Engineer: The target is a glyoxalase from Leptospira.
Target sequence: MIKFNQVMLYVNDQKRIADFWVNHFGYKVEGREEYGETFAIILSDGRPNSTKLVLQNKAAVAAANPDMNLGTPSILLSTDENIDALYKRLKEEKIAVGDMVNFPNGKKVFNFPDFEGNYFAIIED
Starting nanobody, numbered sequentially along its chain: EVQLVESGGGLVQPGGSLTLSCAASGSNFEFYDMAWYRQAPGKKRELVAGIISDGSLNYMDSVKGRFTISRDNAKNSVYLQMNSLRAEDTAVYYCAAFNIALLLLWGEYGYWGQGTLVTVSS

In silico complex, binder last:
Amino acid sequence: MIKFNQVMLYVNDQKRIADFWVNHFGYKVEGREEYGETFAIILSDGRPNSTKLVLQNKAAVAAANPDMNLGTPSILLSTDENIDALYKRLKEEKIAVGDMVNFPNGKKVFNFPDFEGNYFAIIED
Amino acid sequence: EVQLVESGGGLVQPGGSLTLSCAASGSNFEFYDMAWYRQAPGKKRELVAGIISDGSLNYMDSVKGRFTISRDNAKNSVYLQMNSLRAEDTAVYYCAAFNIALLLLWGEYGYWGQGTLVTVSS
């Protein structure tokens, strides 16, 4: 079995992006991985064996790997929370959420950016 | 890229019937999830019926048993058969096409038609 273990995000401000996930989405900092003069911040949703969101320093990776594609993947998340309540709370916390839409299967979804313009979407379970 | 054109709207009496059509242009129509939405004056746009690319159907509760969505992939078309129409069904009806991958790339969701007006009135 091959497991989907980690997704790398290459960001300019690792602390600010980590705080974004911790403060608005209840994510946990699982640790840091040091290598040379830089480090990665490892985030999870707090569940055992969940896929990790790993924040890499974009400038450091670019300097060491000038030809590497550092583009951000689009990531779809799902929630078992009441999605209307979540949407309202994120708006109150000044997250730039897009319009909520009912997808053709009836499930509600919205997208949002982080502080660096990386886009995510949340769909109800 | 998909362009959608709705037709079939009009004035109908309560209890009457209408068929809405949505013609799609572009390739890969069979891979899109399709839906009809409606918007009454002063209200938010709401999902009426959806037909997923795998053939699965979804209806809002107030139209179940009265409306039927269907698609014809050979004709790049989606239909909404509306029976037993009520005054509260009065709205502009929009056809829309979605692909889940597009949700994550843009600030806008899906492709939308211009709408067709349905008025249910004596």

Analyst: Every structure and outcome here is computed, with no experimental confirmation.

Engineer: Would ordering I52→F with N99→I give me a better binder than I have now?

Analyst: No, a much worse one is predicted. Binder I52 rests against target P104 and N105, while binder N99 has no steady contact. The variant cannot be placed reliably, so neither change can be singled out. The starting design stays the reference.

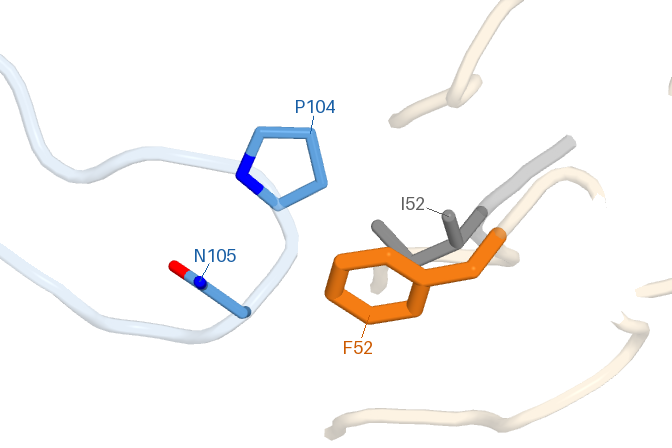
I52→F beside target P104 and N105, with the old side chain gray, the new one orange and target residues blue. These views use one predicted model apiece and draw its polar contacts as dashes; the text follows the consensus of the predictions, so the two can differ.

Engineer: What happens to binding if we go with N99→S, L103→I and L104→I?

Analyst: It's predicted to be roughly unchanged, so the reference stands. Binder S99 only grazes target F103, and I103 keeps the leucine's contacts with target F103 and V109. Binder I104 reaches beyond target S74 to I75, L76 and A121, without a net gain for the variant.

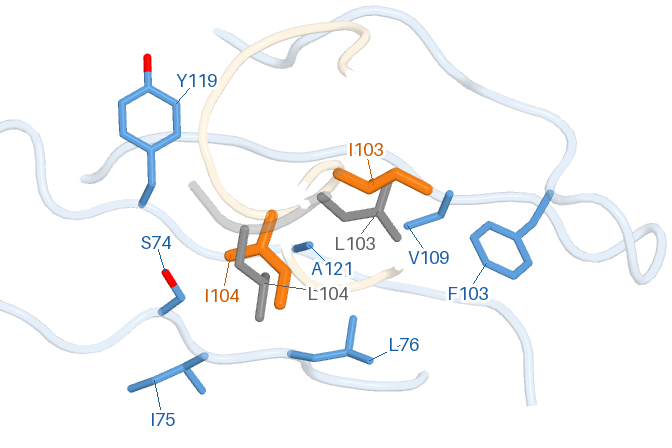
L104→I and L103→I near target S74, L76, F103 and V109.

Engineer: After I52→T, L105→R and W106→Y, does the nanobody bind more or less avidly?

Analyst: More avidly, the prediction suggests, and this becomes the reference. The smaller, polar T52 keeps target N105 but releases P104. Binder R105 skims target N111, and Y106 settles against target Y119, where tryptophan only brushed N111. That aromatic pairing may help, but no change is isolated.

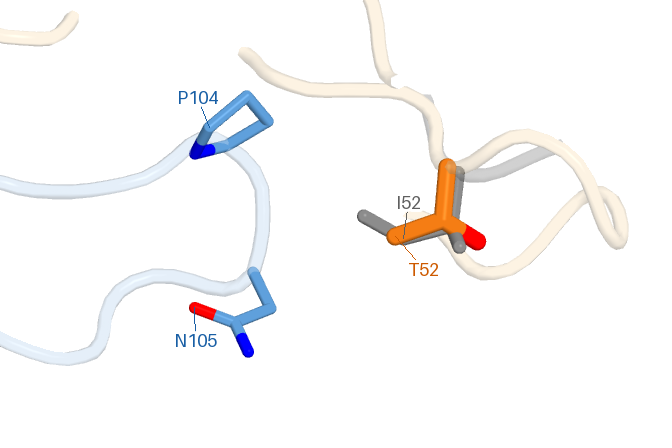
I52→T beside target P104 and N105.

Engineer: Predict the outcome of D33→K on complex formation.

Analyst: It is predicted to be strongly disfavoured. Binder D33 lies against target P104, and with lysine no dependable binding arrangement emerges. The longer chain or reversed charge probably suits this spot poorly.

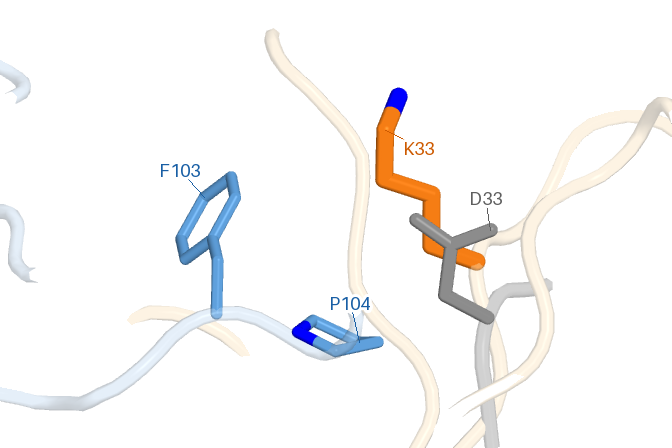
D33→K near target F103 and P104.

Engineer: Consider A101→E with L104→I. Does that raise, lower or preserve binding?

Analyst: It raises predicted binding greatly, giving a new reference. Binder I104 keeps target S74, F120 and A121, trades I75 for L76, and adds a backbone hydrogen bond to target N111. Binder E101 lightly touches target S74, where alanine had no steady partner. Isoleucine's branching may suit these largely hydrophobic strand residues, but it also appears in the earlier neutral variant, so its companions seem to matter.

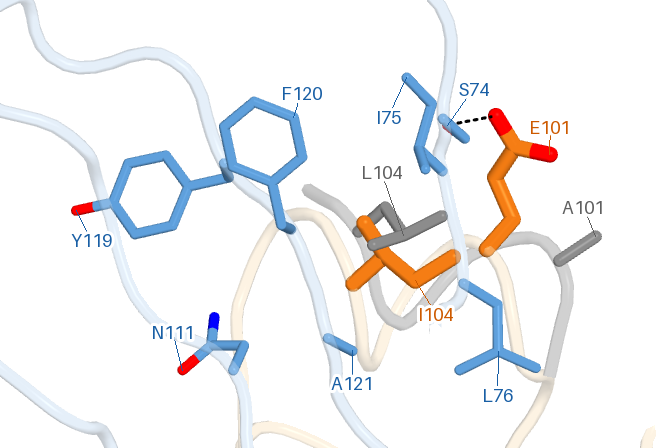
L104→I and A101→E near target S74, L76, N111, F120 and A121.

Engineer: Would ordering A35→V with I104→L give me a better binder?

Analyst: No, expect a far worse one. Binder V35 meets target P104 just as alanine does, but leucine at 104 loses target F120 and the backbone bond to N111. That fits a preference for isoleucine, though valine's extra bulk may contribute.

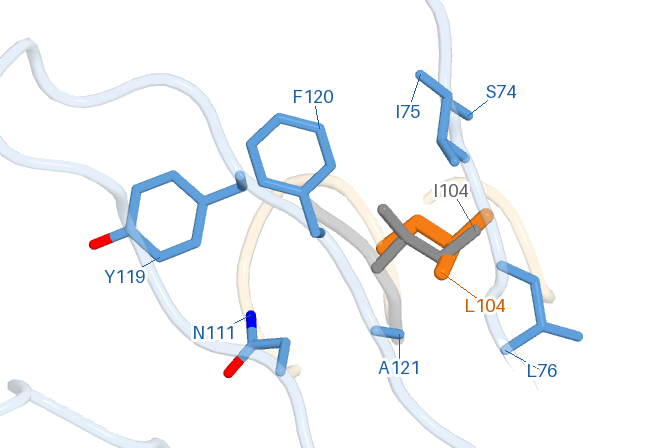
I104→L among target S74, I75, L76, N111 and F120.

Engineer: What happens with F98→G, Y106→F and E108→I?

Analyst: Predicted binding gets much weaker. Binder F98 covers target V101, F103 and P104, whereas glycine scarcely reaches F103. Binder I108 loses the glutamate's contact with target D99, and position 106 still only brushes target N111. Any of the three could be responsible.

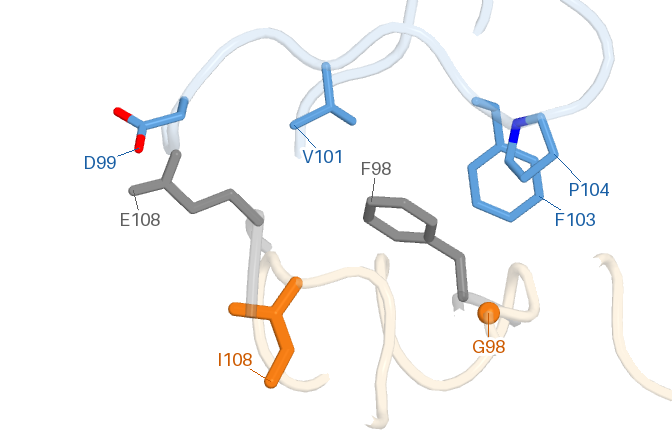
F98→G and E108→I near target D99, V101, F103 and P104.

Engineer: After N58→Q and Y106→S, is binding more or less avid?

Analyst: Much less avid, as modelled. The longer Q58 keeps target N105 and adds G106, while S106, like tyrosine, hardly meets target N111. Elsewhere, the binder's CDR3 loop loses packing against target V101, A121 and D99, which may outweigh the additions.

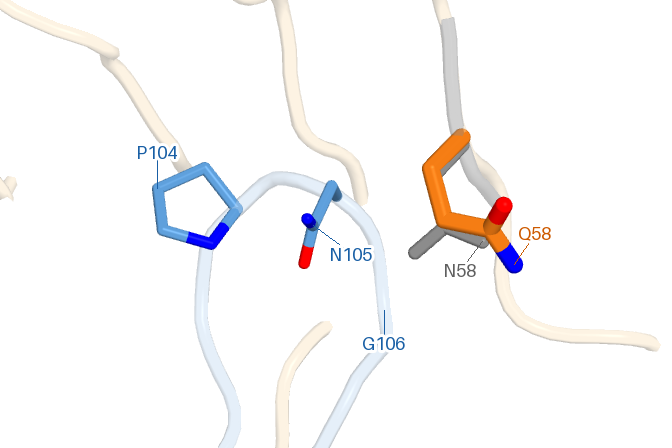
N58→Q beside target P104, N105 and G106.

Engineer: Predict how N99→L, L103→I and Y106→I affect complex formation.

Analyst: It is predicted to be heavily disfavoured. Binder I103 retains target F103 and V109 but loses V101, and positions 99 and 106 lose their faint contacts. Neighbouring I104 also gives up its backbone bond to target N111, so the loop may sit less snugly.

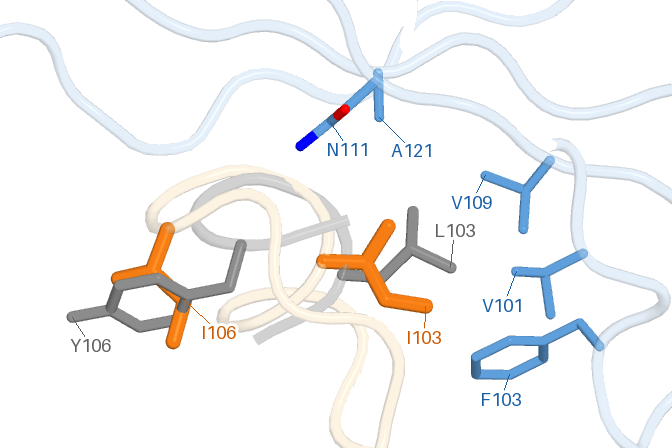
L103→I and Y106→I near target V101, F103, V109 and N111.

Engineer: Consider G50→Y with F98→V. Does that raise, lower or preserve binding?

Analyst: It lowers computed binding sharply, leaving no trustworthy complex. Binder G50 just reaches target P104, so a tyrosine might crowd the proline. Valine also removes the ring that covers target V101, F103 and P104, and the effects can't be separated.

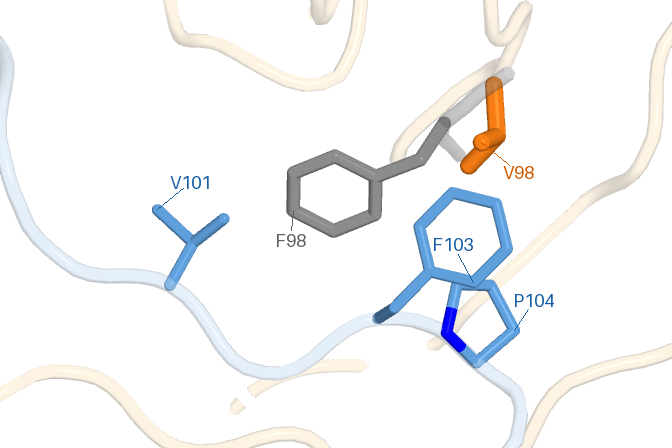
F98→V beside target V101, F103 and P104.

Engineer: Would A35→Y with E108→Y be a better binder to order?

Analyst: No, it's predicted to be much worse. Binder Y35 still touches target P104, but binder D33 loses target F103 and P104, and Y37 loses its hydrogen bond to the target N102 backbone. A large ring replacing alanine may wedge the surfaces apart. Binder Y108 also loses the contact with target D99.

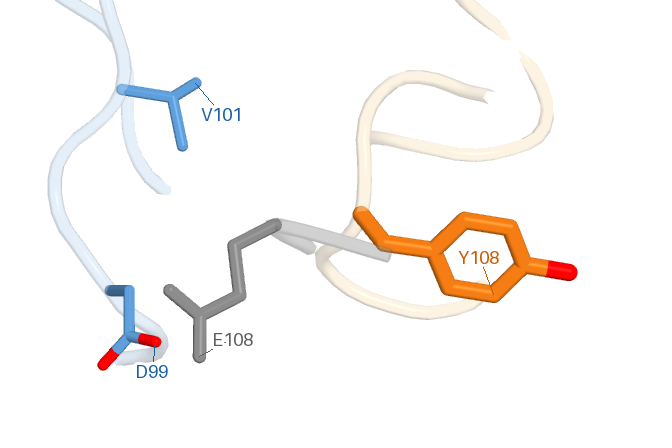
E108→Y near target D99 and V101.

Engineer: What happens to binding if we go with D54→G?

Analyst: Nothing really, according to the prediction. Neither residue at this CDR2 position makes steady contact with the target, and the reference keeps aspartate.

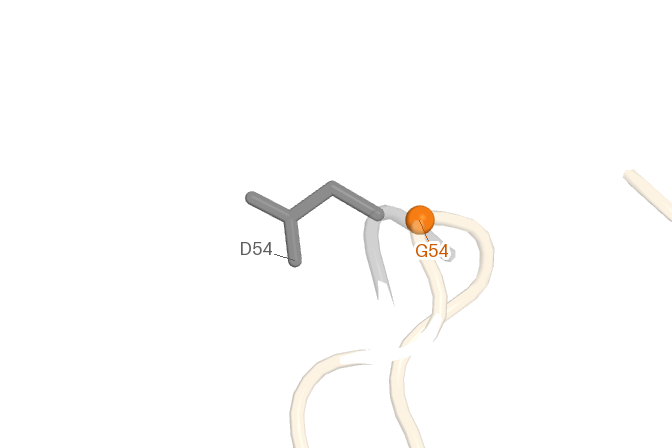
D54→G, with no target residue close enough to draw.

Engineer: After E30→R and F98→G, does it bind more or less avidly?

Analyst: More avidly in the prediction, and both changes enter the reference. Binder position 30 has no steady contact either way. Glycine gives up the ring's packing, but binder Y109 now lies against target V101 and F103, perhaps filling in, and N58 hydrogen bonds to the target N105 backbone. So F98→G need not hurt: either its earlier companions do the damage, or R30 compensates in a way the contacts don't show.

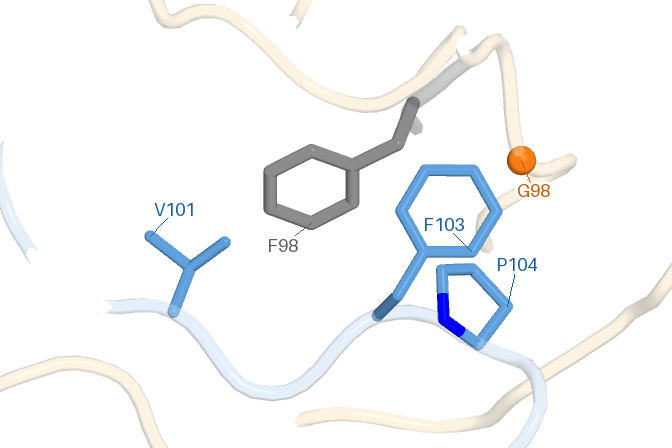
F98→G beside target V101, F103 and P104.

Engineer: Predict the outcome of I104→Y with R105→S.

Analyst: Complex formation is predicted to be strongly disfavoured, with no reliable placement. In the reference, I104 nestles among target S74, L76, F120 and A121, while R105 hydrogen bonds to target S74 and the T72 backbone. Tyrosine may be too bulky, and serine too short for those bonds.

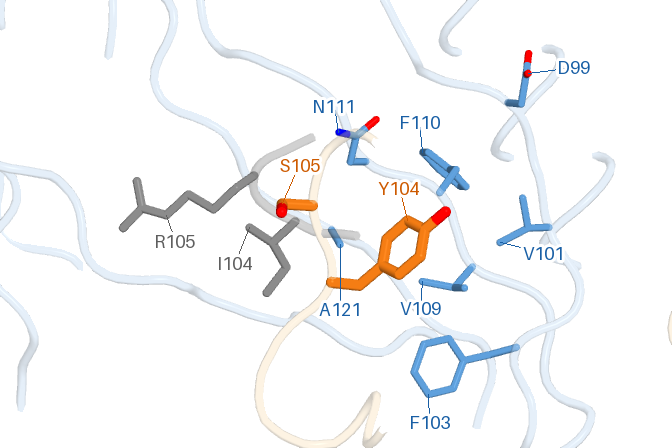
I104→Y and R105→S laid onto the reference's pose, near target V101, F103, V109, N111 and A121.

Engineer: Consider Y109→M. Does it raise, lower or preserve binding?

Analyst: It lowers predicted binding greatly. Methionine touches target P104 instead of V101 and F103. Binder I100 also loses target F103, and binder L103 its backbone bond to target N111, suggesting that the flexible side chain supports the loop poorly.

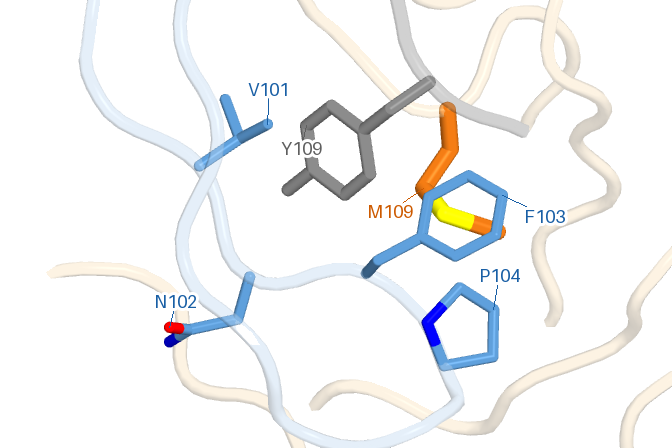
Y109→M near target V101, F103 and P104.

Engineer: Would ordering E101→A, I104→L and R105→L give me a better binder?

Analyst: No, a far worse one is expected, and its position on the target is uncertain. These reversions replace the well-packed I104, remove the arginine that bonds to target T72 and S74, and drop the glutamate near S74. Their individual shares are unknown.

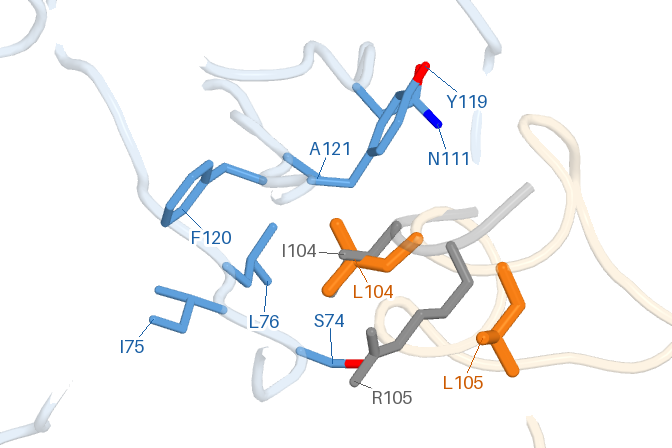
I104→L and R105→L near target S74, L76, N111 and F120.

Engineer: What happens if we go with Y109→L?

Analyst: Predicted binding improves, making this the reference. Leucine keeps target V101 and exchanges F103 for P104. Binder L103 picks up target V101 and F103, and E101 hydrogen bonds to target S74. Methionine also reaches P104, so leucine's advantage plausibly lies in a branched shape that holds V101 too.

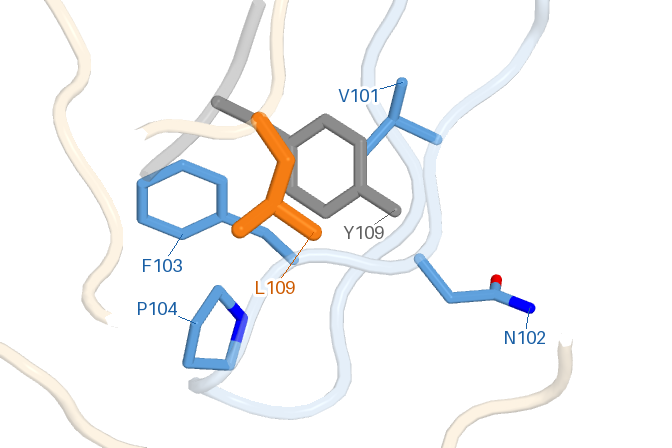
Y109→L near target V101, F103 and P104.

Engineer: After N58→S, G107→I and L109→H, is binding more or less avid?

Analyst: Far less avid by prediction, with no convincing complex. Serine may fall short of the target P104 backbone, to which binder N58 bonds. Isoleucine could crowd target V101 and N111, which glycine only skims, and histidine is more polar than leucine against target V101 and P104.

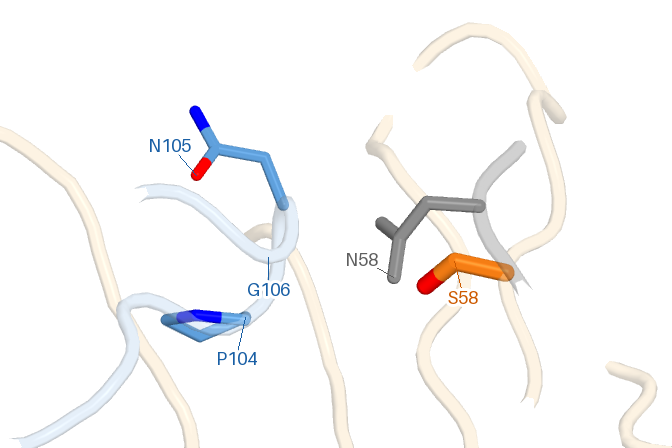
N58→S beside target P104, N105 and G106.

Engineer: Which design comes out best, and what does this target want?

Analyst: The best carries E30→R, I52→T, F98→G, A101→E, L104→I, L105→R, W106→Y and Y109→L, and is predicted to bind far better than the start.
Final sequence: EVQLVESGGGLVQPGGSLTLSCAASGSNFRFYDMAWYRQAPGKKRELVAGITSDGSLNYMDSVKGRFTISRDNAKNSVYLQMNSLRAEDTAVYYCAAGNIELLIRYGELGYWGQGTLVTVSS

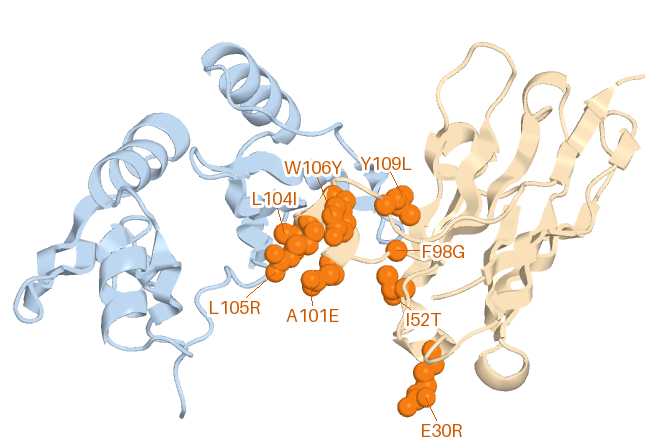
The final complex, with the target pale blue, the binder pale orange and side chains that differ from the start as orange spheres.

Analyst: The predictions favor branched hydrophobic CDR3 side chains: I100 on target L76 and F103, L103 on target V101, F103 and V109, I104 on target L76, F120 and A121, and L109 on target V101 and P104. Binder L103 and I104 add backbone bonds to target N111. Around them, they favor hydrogen-bonding side chains: binder E101 and R105 at target S74, and binder Y37 and N58 at the target N102 and P104 backbones.

They argue against lysine at binder position 33 and methionine at 109. Less certainly, since those changes come in groups, they favor keeping binder positions 35, 50 and 107 small and avoiding leucine or tyrosine at 104.